Side-chain substitutions in a minibinder against an SMI1/KNR4 family protein

The starting design is a helical minibinder of 74 residues that lays its second and third helices against its target, an SMI1/KNR4 family protein from Gammaproteobacteria. All structures and binding changes described here are computed predictions, not laboratory observations.

Target sequence: MSMKNSNSILPLPEHPNEYGQDENWPLIDGQRSFPKDYIDFITQYGTGRLADFITIFNPFSKDDNLNFFRQKEWIIEDFQSFVDSDPDYYPFILYPDTNGLLPIGVTDNGDYIFWVASSDNSDLWNIAVIAARAPEVEYRKENFSDFLEGVLSKTIKCVSFPDSFPSKKIEFSSF

Starting binder sequence: VTREEIRAALDRLSLAELNFFRFLGNQYIDELRAGLLPREIEYAKHHLAVGLKRPVEDVTDEDVIFAAEEMAAR

This is the structural model for those sequences.
């Protein structure tokens, strides 16, 4: 399901920022396209905070803390250091390896949100979450749009997120 | 590891890592001090070690507690 069909759950911001107007979308690493549902999300919402909790990285953001490529580089380097230090405790597979974790967002609690790069077709990638408090990976059955719609509507429960999420304030706040 | 070094390390951490230390300091500082969160401390040590550019063995529980308090105070 694309985010275009989910706008009733997360109202569009009045003035989206960094939504890629008139931009050509880059490839993730020169080879793979972004998933269509993620492209639709960025195009509609731009850069901001979702439901006072989730920040999704944006390839068009001018802020290094919000830019998809800068965060991908930082987070993969950090997680590679964890894997190198104790591969049994940190059994992460990292992008670009097959089924590797590709960072796409963070939460206010410091949880990390990823795609699982299961194939060359990025539309098939599902979500994974690593909670800030533990190295265990929560692999989801949902792609990006289905995951967001599910957690916001409470039709799915992400164990790594607080039981109280989402609060009653389901809005997108542009940066 | 000195407190000045820890502050510099925090300036090199990603948004998610800073959020994690702030979360620990705001919600779990008493449990950290009591030694009740050994897995969280170990995970935090790995994050802090990256920012310090030191092996994780150089990072103490007190370093983690200081980082959490520092981020919660900001």
């Amino acid at each position: 399901m694309s985010m275009k069909n989910s706008n009733s759950i997360l109202p569009l911001p009045e003035h989206p920022n960094e939504y890629g107007q008139d931009e050509n979308w880059p490839l993730i690493d020169g080879q793979r396209s972004f998933p269509k549902d993620y492209i639709d999300f960025i195009t509609q919402y731009g850069t901001g905070r979702l439901a006072d909790f989730i920040t999704i990285f944006n390839p068009f953001s001018k802020d290094d803390n919000l830019n998809f490529f800068r965060q991908k580089e930082w987070i993969i380097e950090d997680f590679q250091s964890f894997v190198d230090s104790d591969p049994d405790y940190y059994p992460f597979i990292l992008y670009p390896d097959t089924n590797g974790l590709l960072p796409i967002g963070v939460t206010d609690n410091g949880d990390y949100i990823f795609w699982v790069a299961s194939s060359d077709n990025s539309d098939l990638w599902n979500i994974a979450v690593i909670a800030a408090r533990a190295p265990e990976v929560e692999y989801r059955k949902e792609n990006f749009s289905d995951f967001l719609e599910g957690v916001l509507s409470k039709t799915i429960k992400c164990v790594s997120f607080p039981d109280s999420f989402p609060s009653k304030k389901i809005e997108f706040s542009s940066f | 590891v000195t407190r000045e070094e820890i502050r510099a390390a925090l300036d090199r951490l990603s948004l998610a890592e800073l959020n994690f230390f702030r979360f620990l300091g705001n919600q779990y500082i008493d449990e950290l001090r009591a030694g009740l969160l050994p897995r969280e401390i170990e995970y935090a040590k790995h994050h802090l070690a990256v920012g310090l550019k030191r092996p994780v063995e150089d990072v103490t529980d007190e370093d983690v507690i200081f980082a959490a308090e520092e981020m919660a105070a900001r």

On the binder's second helix, Leu15 and Ala16 rest on target Val106, Asn19 hydrogen-bonds to the target backbone, and Glu17 lies near target Asp78. Binder residues Phe20, Phe23, Tyr28 and Glu40 gather around target Arg133. From the third helix, Tyr43, His46 and His47 meet an aromatic patch formed by target Phe82 and Tyr90. Each round makes a substitution in the current lead, the best design so far, and is judged against it.

Binder His46 lies against target Phe82 and Tyr90 and hydrogen-bonds to Ser85 and Tyr90, so what does His46Leu do? Predicted binding is about the same, and the starting design remains the current lead. Leucine touches both rings but makes no hydrogen bonds, which suggests that those bonds add little or that nonpolar contact makes up for them.

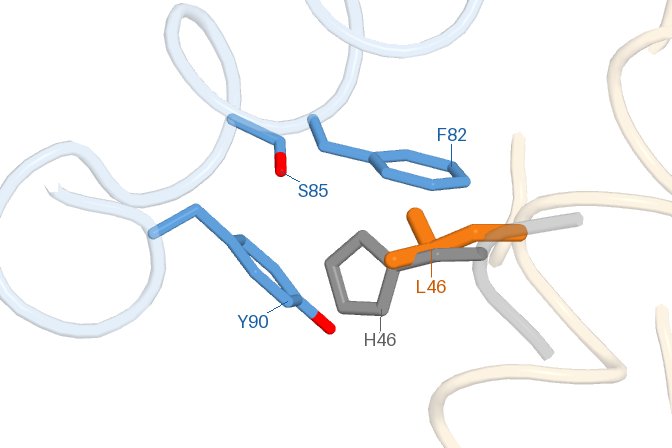
Binder substitution His46Leu, with the old side chain in gray, the new one in orange, and target Phe82, Ser85 and Tyr90 in blue. Throughout, dashed lines are the polar contacts of just the one model drawn; a bond that most other predictions lack is treated as absent in the text.

What if His46Trp puts a larger ring in the same spot? The variant is neither a better nor a poorer predicted binder, so histidine stays. Tryptophan touches target Phe82 and Ser85 while giving up Tyr90 and the hydrogen bonds, apparently an even trade.

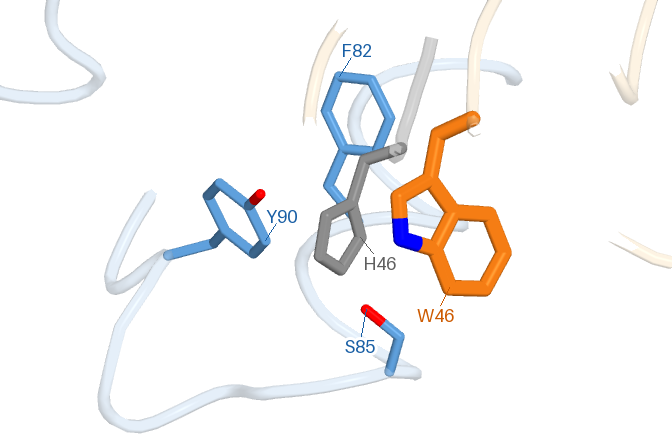
His46Trp on the binder, with target Phe82, Ser85 and Tyr90.

How does His46Tyr fare, replacing that histidine with a phenol ring? It is expected to make little difference and is not kept. Tyrosine touches only target Phe82. That contact is common to all these side chains and may be most of what the position needs.

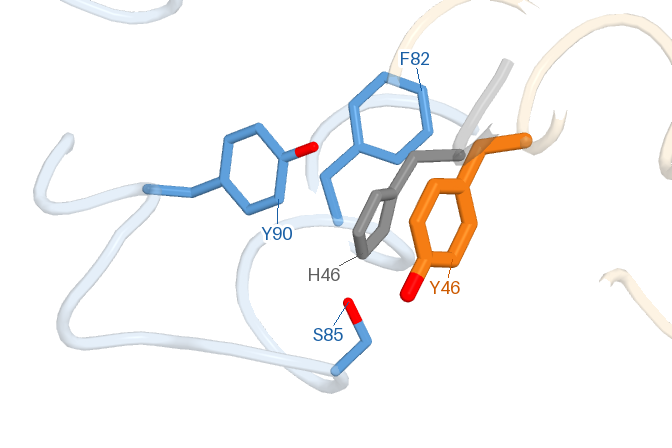
His46Tyr on the binder, with target Phe82, Ser85 and Tyr90.

Binder Ser14, in the loop before the second helix, only grazes target Gln71 and Tyr112. What comes of Ser14Asn? This round gives a better predicted binder, which becomes the current lead. Asparagine rests against target Trp74 and hydrogen-bonds to Asp78 and Tyr112. Its amide reaches farther than the serine hydroxyl, probably letting it bridge a target helix and strand.

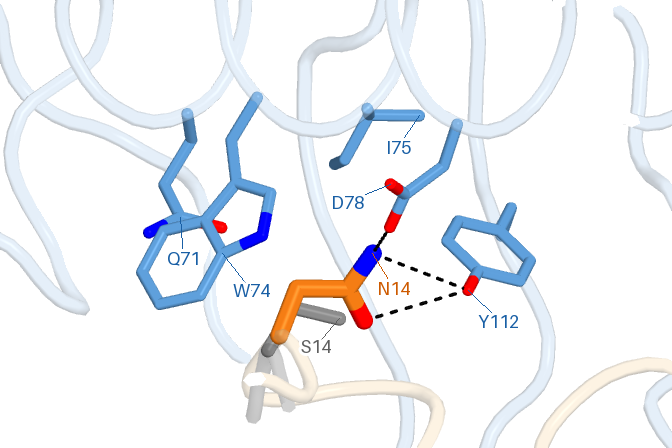
Ser14Asn on the binder, with target Gln71, Trp74, Ile75, Asp78 and Tyr112.

Next door, binder Leu15 sits on target Val106. What is the effect of Leu15Gln? The substitution is expected to hurt, and leucine is retained. Glutamine makes only glancing contact with target Asn65 and Val106, likely because a polar amide is a poor partner for valine's hydrocarbon surface.

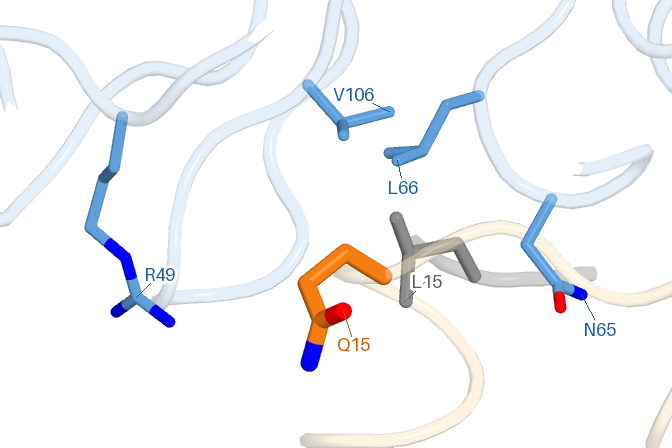
Leu15Gln on the binder, with target Arg49, Asn65, Leu66 and Val106.

In the current lead, Phe20 on the second helix leans on target Ala132. What happens when Phe20Gly removes the side chain? The result is a better predicted binder, and glycine is carried forward. It just brushes target Asn109 and Gly110, but binder Glu17 now touches and hydrogen-bonds to target Tyr112 and is no longer close to the like charge of Asp78. Losing the ring may let the helix settle more comfortably, outweighing glycine's usual cost to helix stability.

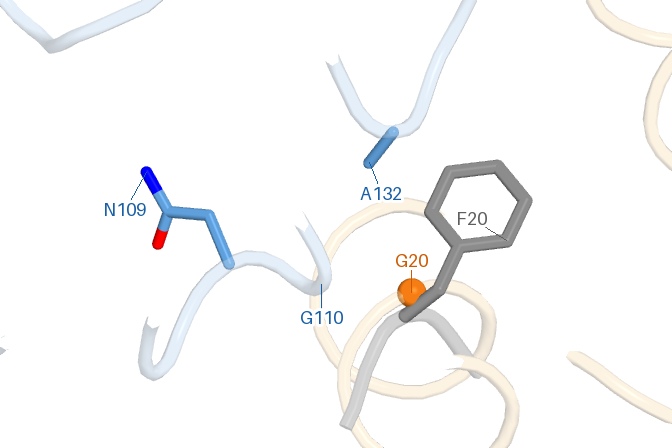
Phe20Gly on the binder, with target Asn109, Gly110 and Ala132.

Binder Ala16 lies against target Val106 and Tyr112. How does the site respond to Ala16Val? This is a far poorer predicted binder and is set aside. Valine also reaches target Gly110, and binder His47 gains contact with target Tyr112. However, binder Asn14 loses its hydrogen bond to that tyrosine, Leu15 comes off target Val106, and Glu17 stops resting on the tyrosine and is again near target Asp78. The branched side chain seems too big for the space and probably displaces its neighbors.

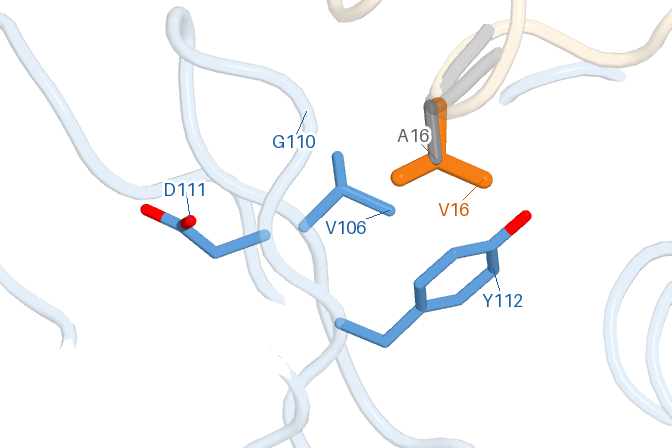
Ala16Val on the binder, with target Val106, Gly110, Asp111 and Tyr112.

Farther along the helix, binder Phe23 contacts target Asn109 and Arg133. Where does Phe23Ser leave the design? Predicted binding holds about level, and the current lead keeps phenylalanine. Serine still touches target Asn109 but not Arg133, while binder Glu17 loses its hold on target Tyr112 and lies near Asp78. The ring appears dispensable, though the contacts do not show why.

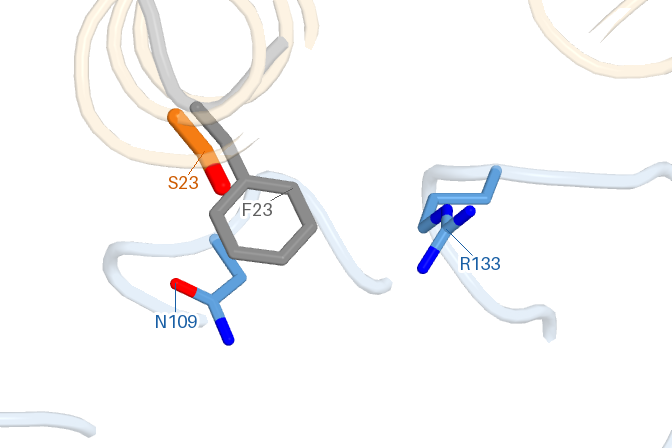
Phe23Ser on the binder, with target Asn109 and Arg133.

Binder Glu17 touches target Tyr112 and hydrogen-bonds to it. What does Glu17Leu bring? It is expected to help, and the variant takes over as the current lead. Leucine keeps the contact with the tyrosine without the hydrogen bond. The likely benefit is the removal of a negative charge from the neighborhood of target Asp78.

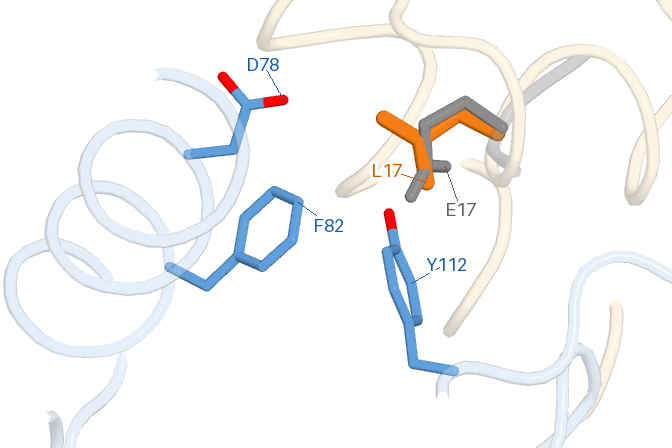
Glu17Leu on the binder, with target Asp78, Phe82 and Tyr112.

Binder Asn19 hydrogen-bonds to the backbone of target Thr107 and lies against Asp108. What follows from Asn19Ala? A poorer predicted binder results, so asparagine stays. Alanine only skims the target from Thr107 to Gly110, and binder Ala16 loses contact with target Gly110. The amide probably pins this part of the helix to the target backbone, which a methyl group cannot do.

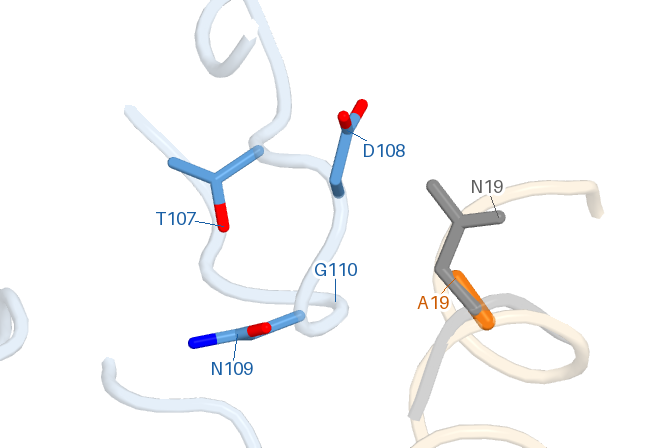
Asn19Ala on the binder, with target Thr107, Asp108, Asn109 and Gly110.

On the third helix, binder Tyr43 touches target Tyr90 and the loop from Ala132 to Pro135. How does Tyr43Trp compare? It is expected to hurt and is dropped. Tryptophan adds contacts with target Phe82 and Phe92 and a hydrogen bond to the Ala132 backbone, and binder His46 gains contact with target Phe82. Yet hydrogen bonds vanish between binder Asn14 and target Tyr112 and between binder Tyr28 and target Arg133. Fitting the larger ring may shift the binder at the expense of these other sites.

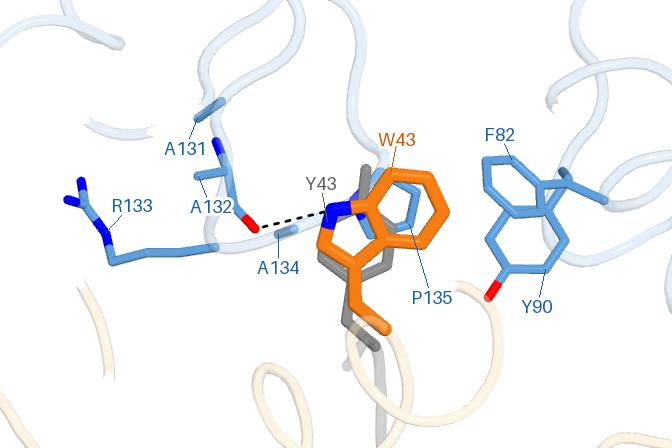
Tyr43Trp on the binder, with target Phe82, Tyr90 and Ala131 through Pro135.

Binder Asn14 rests on target Trp74 and hydrogen-bonds to Asp78 and Tyr112. What if Asn14Lys places a positive charge there? The variant is a much poorer predicted binder, and the current lead stands. Lysine keeps the Trp74 contact and forms a salt bridge with Asp78, while binder His46 gains contact with target Phe82 and a hydrogen bond to Tyr90. The bond to target Tyr112 is gone, however, suggesting that charge pairing cannot replace the fit of the shorter amide.

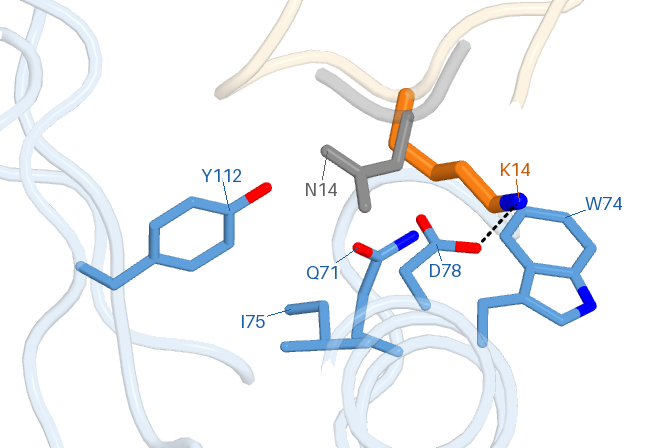
Asn14Lys on the binder, with target Gln71, Trp74, Ile75, Asp78 and Tyr112.

Tyr28, on the binder's second helix, lies along target Arg133 and hydrogen-bonds to it. What does Tyr28Leu change? This round yields a poorer predicted binder, so tyrosine remains. Leucine still touches the arginine but has no hydrogen bond to offer, so nonpolar contact alone seems insufficient.

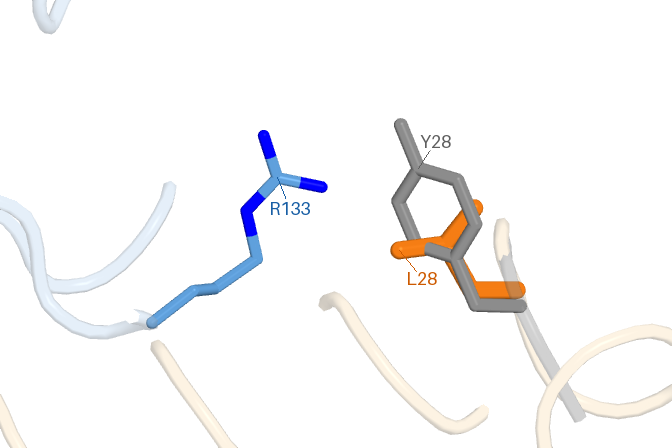
Tyr28Leu on the binder, with target Arg133.

And what of Tyr28Arg, replacing the same partner of target Arg133? It is expected to hurt badly and is not adopted. The new arginine finds no lasting contact with the target, and binder Glu40 loses its salt bridge to target Arg133. Repulsion between the positive side chains plausibly adds to the cost of losing tyrosine.

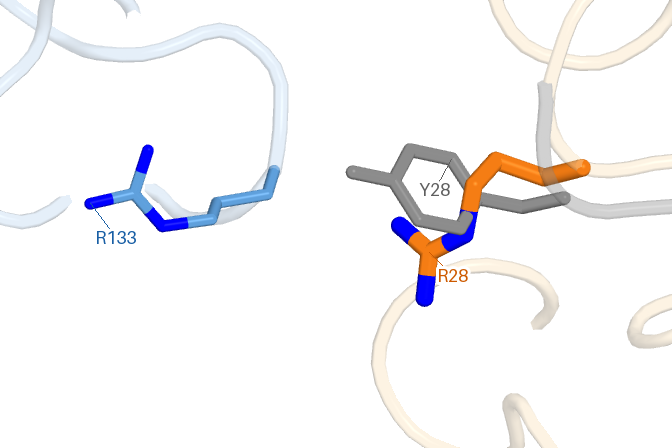
Tyr28Arg on the binder, with target Arg133.

How does Asn14Ile turn out, putting a nonpolar side chain where the binder's amide meets target Trp74, Asp78 and Tyr112? It makes a far poorer predicted binder, and asparagine is kept. The variant cannot be placed reliably on the target, so its contacts are unknown. Isoleucine's side chain cannot form hydrogen bonds, which fits the inference from serine and lysine that this position benefits from bonding to both Asp78 and Tyr112.

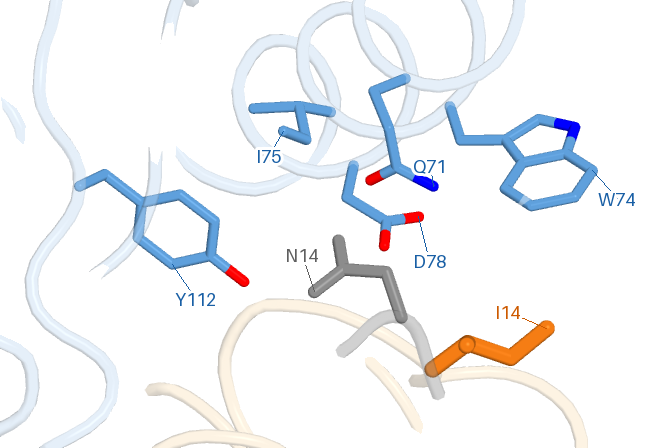
Asn14Ile on the binder, with target Gln71, Trp74, Ile75, Asp78 and Tyr112.

Binder Gly20 has only faint contact with target Asn109, Gly110 and Ala132. What happens with Gly20Tyr? The substitution is expected to hurt, so glycine stays. Tyrosine reaches target Ala132 and Arg133, and binder Asn14 and Leu15 pick up target Ile75 and Asn65, respectively. But binder Leu17 leaves target Tyr112, and binder Tyr28 loses target Arg133 altogether. As with phenylalanine, a ring here seems to interfere with how other residues sit.

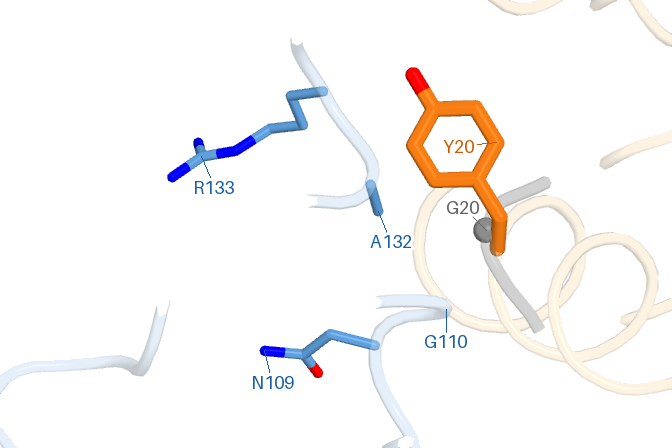
Gly20Tyr on the binder, with target Asn109, Gly110, Ala132 and Arg133.

Binder Leu17 rests against target Tyr112. What does shortening it with Leu17Ala do? The variant is a far better predicted binder and becomes the current lead. Alanine hardly reaches the tyrosine, but binder Asn14 now lies against that ring, binder Phe23 meets target Ala132, and the backbone of binder Arg39 hydrogen-bonds to target Tyr89. Free of both glutamate's charge and leucine's bulk, a small, helix-favoring residue probably lets the whole binder seat more closely.

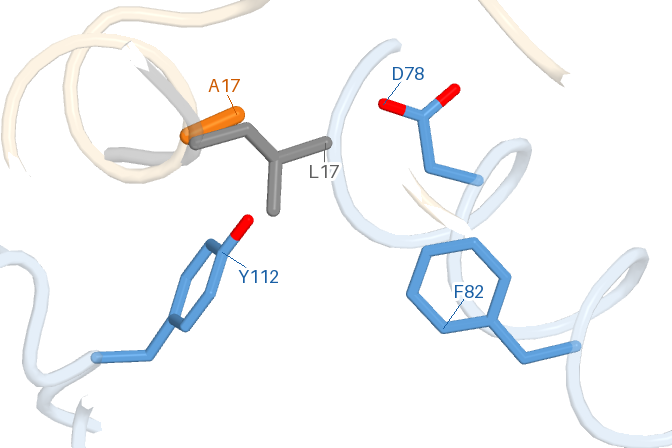
Leu17Ala on the binder, with target Asp78, Phe82 and Tyr112.

The best design overall carries Ser14Asn/Glu17Ala/Phe20Gly. It is a far better predicted binder than the starting design, and its interface is modelled with confidence.

Final binder sequence: VTREEIRAALDRLNLAALNGFRFLGNQYIDELRAGLLPREIEYAKHHLAVGLKRPVEDVTDEDVIFAAEEMAAR

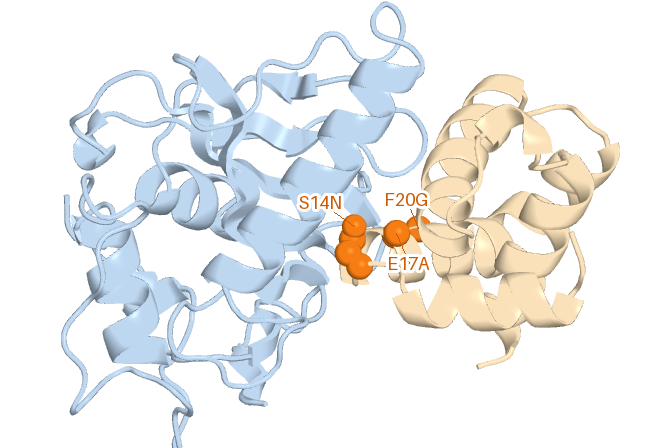
The whole final complex, with the target in pale blue, the binder in pale orange, and the side chains that differ from the start as orange spheres.

What, then, does this target want from a binder? The predictions favor well-fitted polar anchors: asparagine at binder position 14 for target Asp78 and Tyr112, asparagine at 19 for the backbone of target Thr107, and tyrosine at 28 for target Arg133, which also pairs with binder Glu40. They prefer leucine to glutamine at 15, against target Val106, and tyrosine to tryptophan at 43, between target Tyr90 and the Arg133 loop. Binder positions 23 and 46 tolerate the replacements tried.

Where the second helix faces the target around Gly110 and Tyr112, the predictions favor small residues: alanine at 16 and 17 and glycine at 20. They disfavor extra bulk at those positions, a negative charge at 17, a positive charge at 28, and lysine or isoleucine at 14. In these models, a side chain that gains contacts of its own can still lower predicted binding when the anchors elsewhere lose theirs.